# Reshaping a minibinder against a Bacteroidaceae DnaJ domain protein

Our target, a DnaJ domain protein from Bacteroidaceae: MRLAKWFRWVFPAKNKTNESINIVNSIAKTKKLHKELILYAHPDKHPNNQELATRLSERINENRFNYSELLKLQDIINKELYIKE

Our starting minibinder, 67 residues long: SNNDEDEDDDEIIDRATDTAKKIVQTVVKIVEKNGGGEKADEIIKAAIKIASKIIDTAIKIIDAKKQ

The site was a helical stretch of the target, with nonpolar Ile21, Ile23, Val24, Ile27 and Ala28 lying between Lys16 at one end and Lys31, Lys32 and Lys35 at the other. Two binder helices lay against it. Every structure and binding effect here came from prediction, with no laboratory measurement. Each variant was built on the best design so far, which we'll call the template, and swaps always refer to the binder.

## I13Q and A51I

We began with Ile13, which rested against target Lys32, and Ala51, which met target Val24. In this variant, the predicted grip was far weaker than the template's. No reliable placement emerged; lost nonpolar contact or crowding could have been responsible.

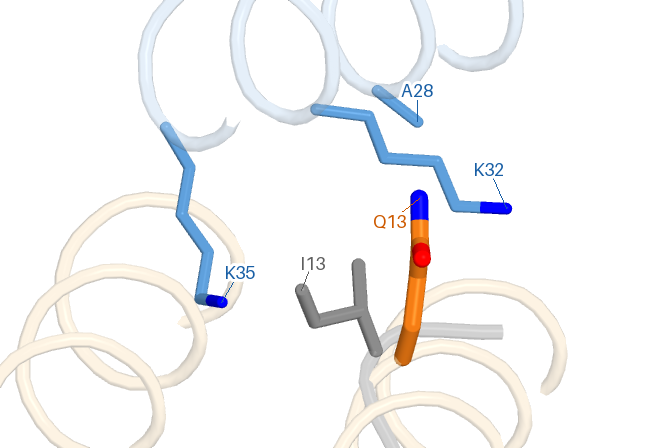
I13Q overlaid on the template near target Ala28, Lys32 and Lys35, with the old side chain gray, the new one orange and target residues blue. In every panel, a dashed line is a polar contact in that particular model; the description keeps to bonds found in a majority of the models.

## V24I and K66V

Binder Val24 touched target Ser20, while Lys66 sat near the like charge of target Lys35. The predicted effect of these swaps was much weaker binding. The arrangement became uncertain, so any benefit from removing repulsion stayed hidden.

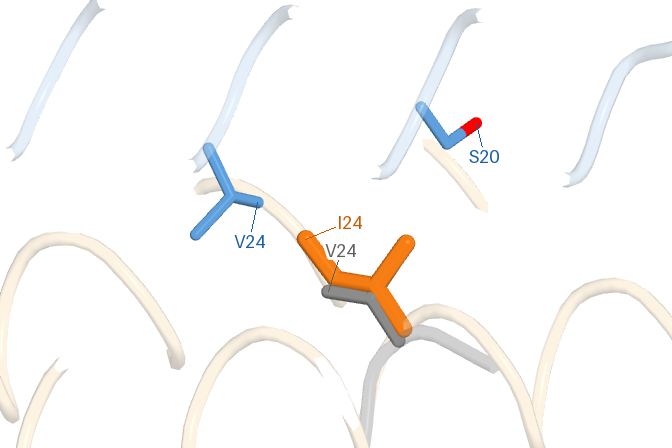
V24I overlaid on the template beside target Ser20 and Val24.

## D10Q, I48M, S52D and D56N

Asp10 grazed target Lys32, and Ile48 met target Ser20 and Ile23. Ser52 touched target Ile27 and hydrogen-bonded to target Lys31, Asp56's salt-bridge partner. Predicted affinity fell sharply, and the docking was unreliable. Neutralizing Asp56 may have hurt, but four swaps obscured the cause.

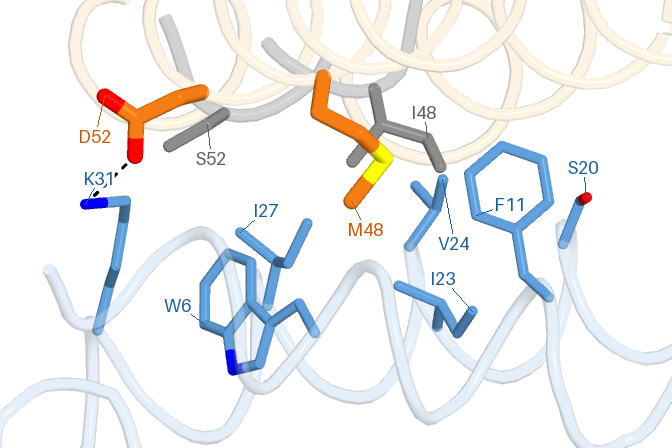
I48M and S52D with target Trp6, Phe11, Ser20, Ile23, Val24, Ile27 and Lys31.

## A20L, K21M, I48V and K66E

Ala20 brushed target Val24, while Lys21 lay across target Ile21, Val24 and Asn25, hydrogen-bonding to the last. Ile48 and Lys66 sat as before. According to the prediction, this variant was far worse at holding the target. It found no dependable position, perhaps partly because methionine could not reproduce lysine's hydrogen bond.

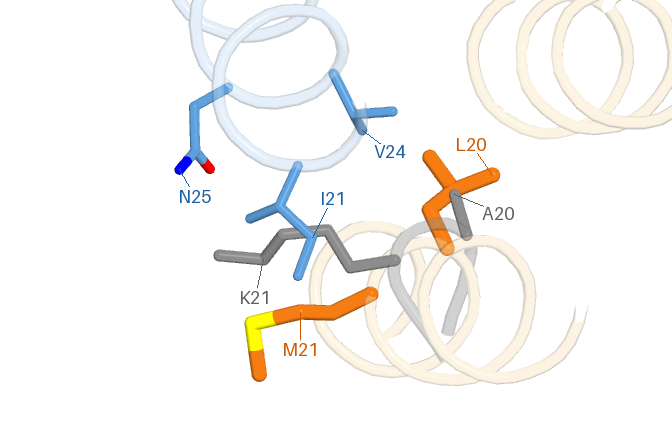
K21M and A20L overlaid on the template near target Ile21, Val24 and Asn25.

## D14Y, E32P, I55Q and K66V

Asp14 paired with target Lys32, Glu32 skimmed target Lys16 and Thr17, and Ile55 met target Ala28 and Lys31. Lys66 still neighbored target Lys35. Our model suggested severely hindered recognition and left the complex unresolved. A helix-disrupting proline, a lost charge and a polar replacement for isoleucine were all plausible causes.

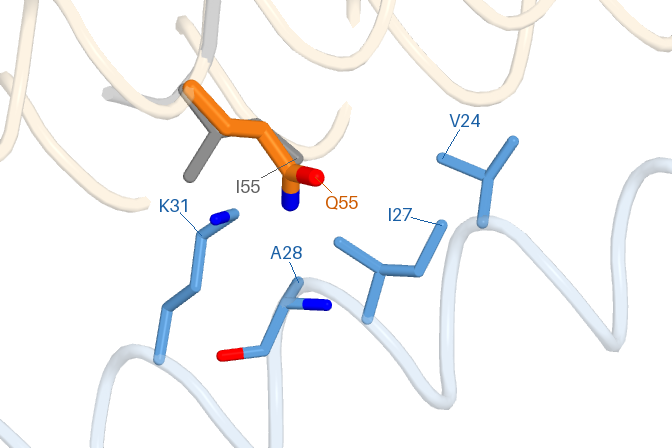
I55Q overlaid on the template near target Val24, Ile27, Ala28 and Lys31.

## I59F

Ile59, on the second helix, leaned on target Lys31. When this swap was modeled, the complex was about as stable as before. The ring reached target Lys31, Lys32 and Lys35, and binder Asp63 gained a salt bridge to that Lys35, but Ile48 lost target Ser20. The gains and loss may have balanced, and we kept the template.

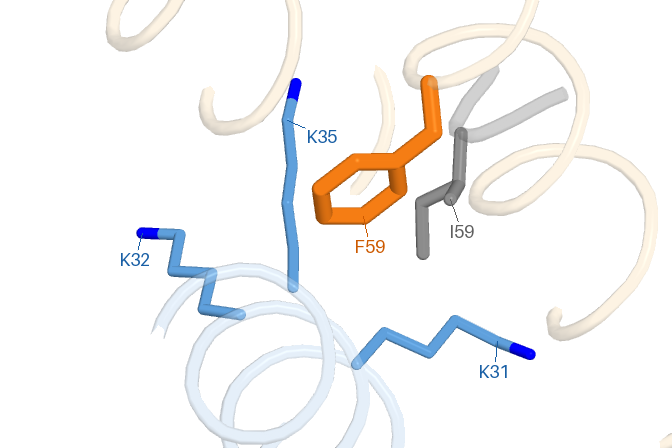
I59F beside target Lys31, Lys32 and Lys35.

## D6A, D14F, T17M and D41Q

Asp6 had no lasting partner, and binder Thr17 touched target Ala28. Asp14 and Asp41 formed salt bridges with target Lys32 and Lys16, respectively. Here the predicted attachment was far weaker, with no trustworthy geometry. Removing three acids opposite a lysine-rich surface may have contributed, as may the longer methionine.

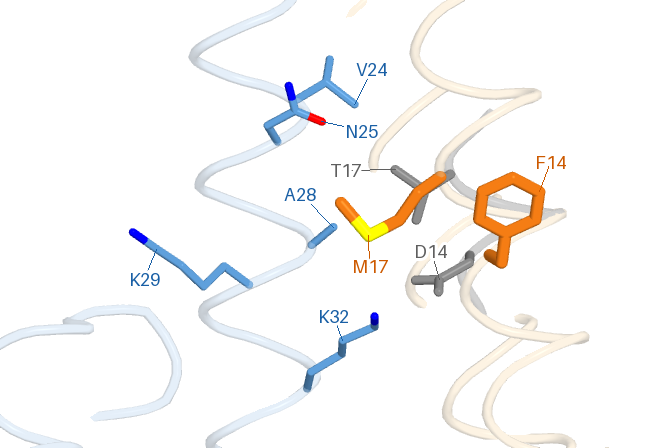
T17M and D14F overlaid on the template near target Val24, Asn25, Ala28, Lys29 and Lys32.

## G36E and K53R

Neither Gly36, in the connecting loop, nor Lys53, on the second helix, touched the target consistently. The predicted effect was stronger binding, and this variant became the template. Neither new side chain made a lasting contact either, so contacts did not explain the gain.

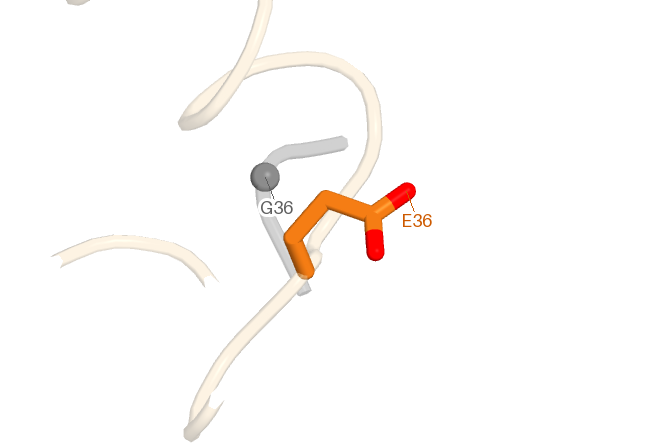
G36E, with no target residue close enough to draw.

## K21I

Lys21 lay against target Ile21 and Val24 and hydrogen-bonded to target Asn25. Predicted affinity dropped steeply, and the binder could no longer be placed reliably. Like methionine earlier, isoleucine lacked a polar tip, suggesting that this position needed hydrogen bonding as well as nonpolar contact.

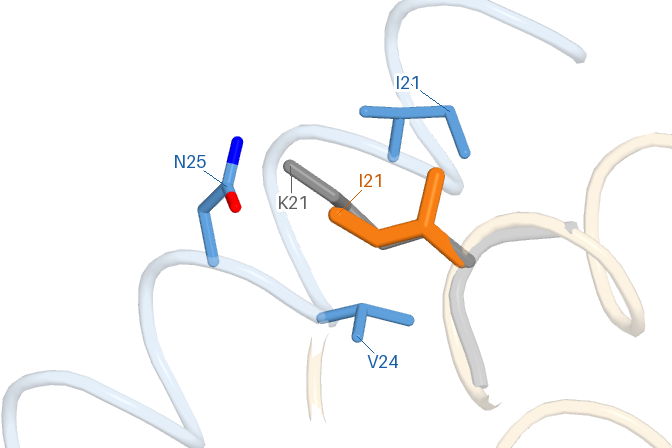
K21I overlaid on the template near target Ile21, Val24 and Asn25.

## D9E, Q25H, E32R and A51Q

In this template, Asp9 paired with target Lys35, Gln25 grazed target Thr17 and Ile21, Glu32 touched target Ala13, and Ala51 met target Val24. The prediction made this variant a much poorer holder of the target, its position uncertain. Enlarging Ala51 was again a suspect, alongside the charge reversal.

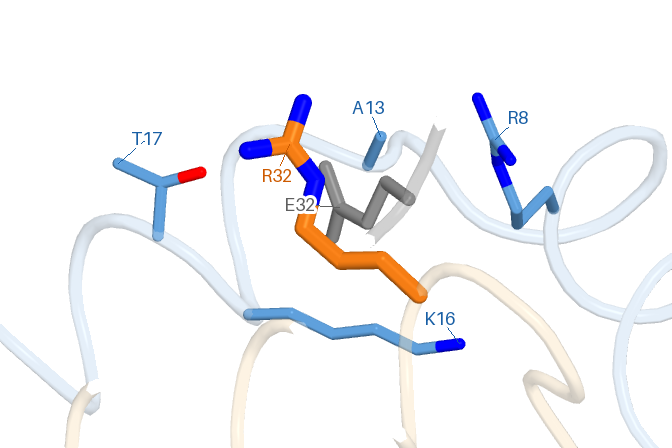
E32R near target Arg8, Ala13, Lys16 and Thr17.

## I59V and I62L

Ile59 rested on target Lys31, and Ile62 only brushed target Lys35. Our model suggested that these modest swaps greatly impaired recognition. No convincing complex formed; valine may have covered the lysine too poorly, though neither swap was tested alone.

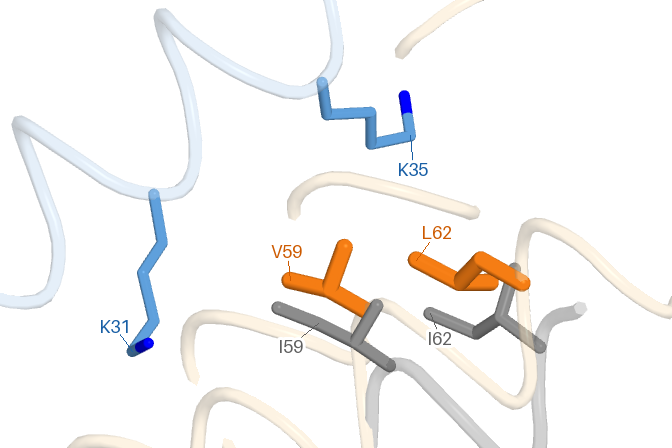
I59V and I62L near target Lys31 and Lys35.

## V28P

Val28, in the first helix, met target Lys16 and Thr17. With proline modeled there, the complex was heavily destabilized and its geometry unclear. Proline lacks a backbone hydrogen-bond donor, so it probably disturbed the helix.

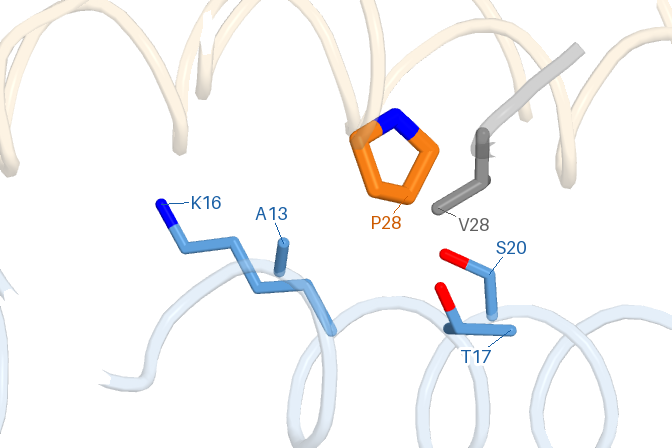
V28P near target Ala13, Lys16, Thr17 and Ser20.

## I13V

Ile13 sat against target Lys32. In this variant, the predicted hold was weaker than the template's. Valine kept that contact, and binder Val24 picked up target Ser20. The shorter side chain perhaps covered less of the lysine's hydrocarbon stem.

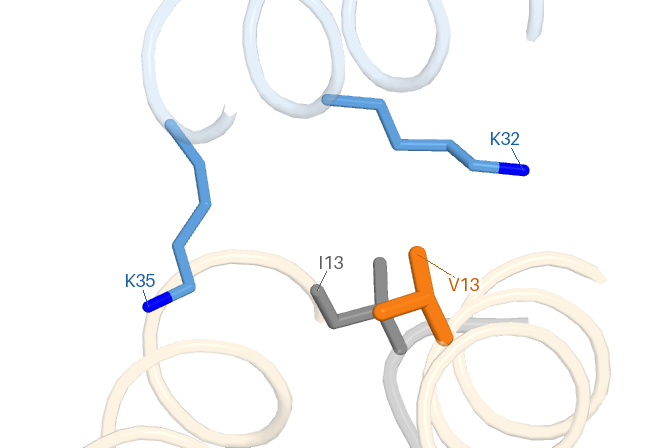
I13V near target Lys32 and Lys35.

## D9Q, T17Y, I44F and I59Q

Asp9 paired with target Lys35, binder Thr17 touched target Ala28, Ile44 skimmed target Lys16 and Ser20, and Ile59 met target Lys31. The expected effect was far weaker binding, without a settled arrangement. Added bulk, lost charge or lost nonpolar contact could each have mattered.

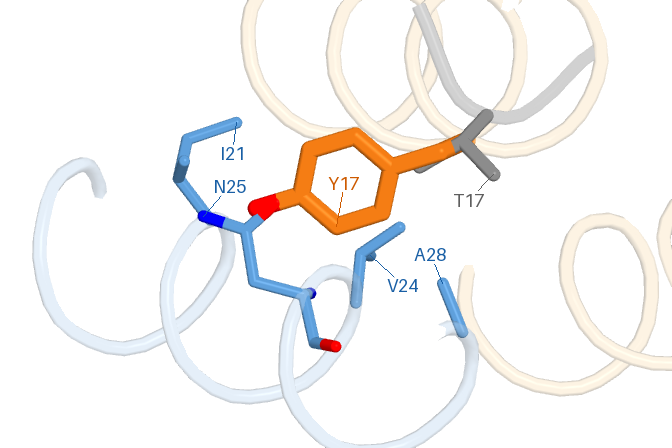
T17Y overlaid on the template near target Ile21, Val24, Asn25 and Ala28.

## D14Y and I44T

Asp14 had paired with target Lys32 in the starting design, while Ile44 lightly touched target Lys16 and Ser20. Predicted affinity was greatly diminished, and the placement was doubtful. Every aromatic replacement of Asp14 had now fared badly, but always alongside other swaps.

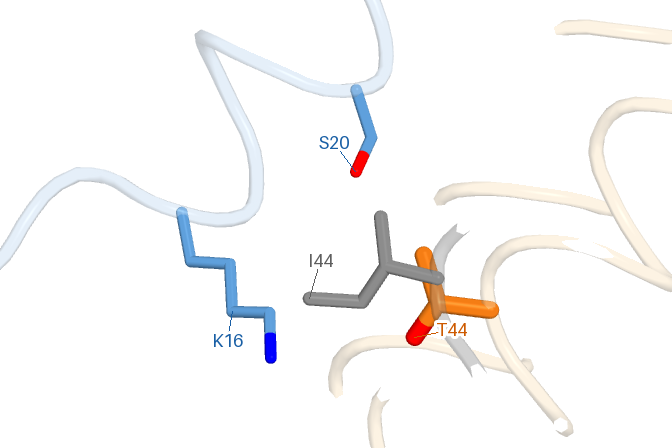
I44T near target Lys16 and Ser20.

## S52D

Ser52 rested against target Ile27. According to the prediction, aspartate made the binder better at holding the target, giving us a new template. Asp52 formed a salt bridge with target Lys31, a likely source of the gain. Elsewhere, Asp41 and Ile44 reached target Phe11, and Lys45 hydrogen-bonded to target Phe7's backbone. The earlier four-swap variant had evidently concealed a useful change.

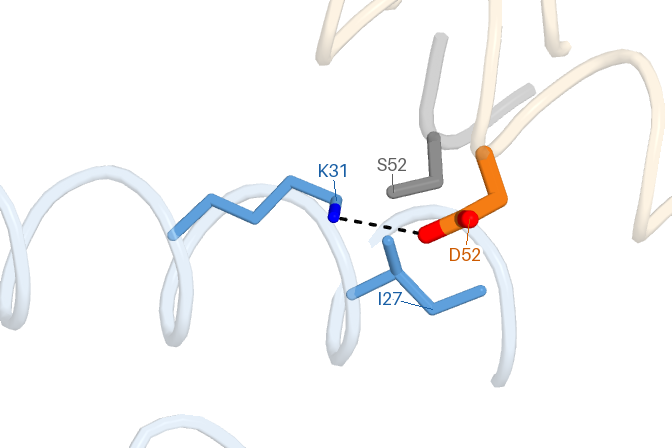
S52D beside target Ile27 and Lys31.

## S1N, Q25R, I59F and K66H

Ser1 had no steady partner, Gln25 grazed target Thr17 and Ile21, Ile59 met target Lys31, and Lys66 neighbored target Lys35. Our model suggested enhanced recognition, and all four swaps entered the template. Asn1 stayed free, Arg25 still only grazed, Phe59 spanned target Lys31, Lys32 and Lys35, and His66 made no lasting contact. Broader packing with less repulsion may have helped, although I59F alone had been neutral earlier.

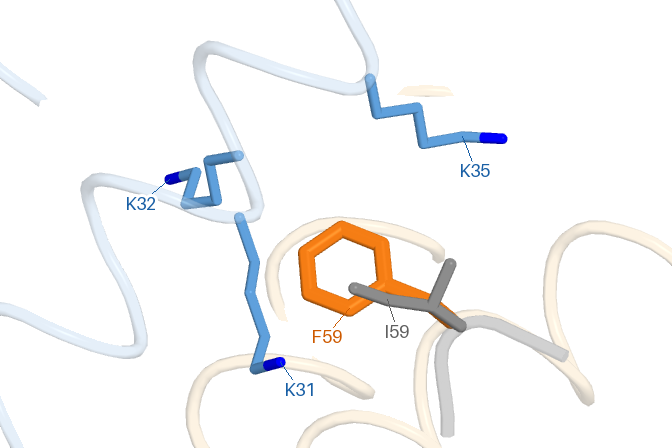
I59F against target Lys31, Lys32 and Lys35.

## T17F

Binder Thr17 touched target Ala28. When phenylalanine was modeled, the complex was greatly destabilized. The ring reached target Val24, Asn25 and Ala28, and binder Val24 gained target Ile21. However, Lys21 lost target Val24 and its hydrogen bond to target Asn25, and Asp41 lost target Phe11. The ring probably displaced better interactions, consistent with the poor methionine and tyrosine variants.

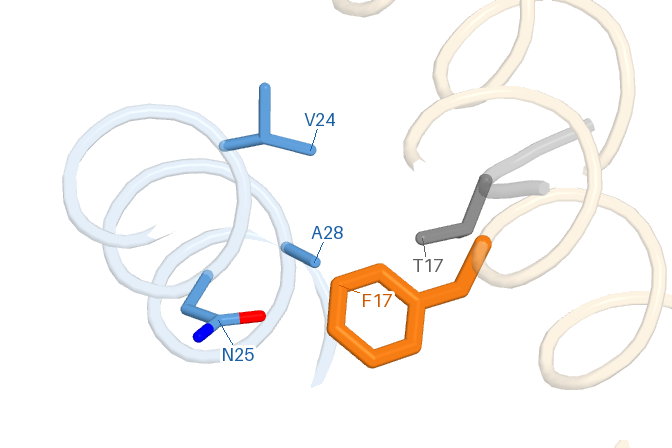
T17F near target Val24, Asn25 and Ala28.

## What this target wanted from a binder

The best design carried S1N, Q25R, G36E, S52D, K53R, I59F and K66H, and was predicted to bind far better than the start, with a confidently modeled interface.

Its sequence: NNNDEDEDDDEIIDRATDTAKKIVRTVVKIVEKNGEGEKADEIIKAAIKIADRIIDTAFKIIDAKHQ

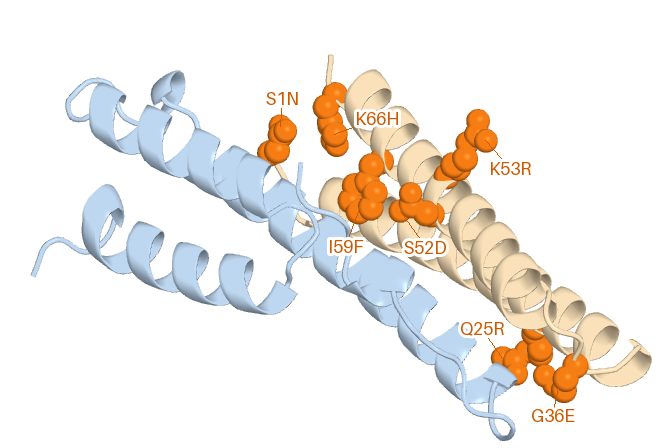
The final complex, with the target pale blue, the binder pale orange and changed side chains as orange spheres.

The predictions favored acids facing the target's lysines. In the final model, binder Glu36 and Asp41 paired with Lys16, Asp52 and Asp56 with Lys31, Asp10 with Lys32, and Asp63 with Lys35.

They also favored fitted nonpolar packing: binder Ile13, Ile55 and Phe59 along the lysine stems, and binder Val24, Val28, Ile48 and Ala51 along the target helix. Binder Ile44, Lys45, Ile48 and Lys49 engaged the aromatic patch of target Trp6, Phe7 and Phe11.

Single swaps argued for keeping binder Thr17 small, Ile13 full-sized and Lys21 able to hydrogen-bond to target Asn25, and for avoiding proline at position 28. Combined swaps, less conclusively, cautioned against enlarging Ala51 or removing acids near the target's lysines.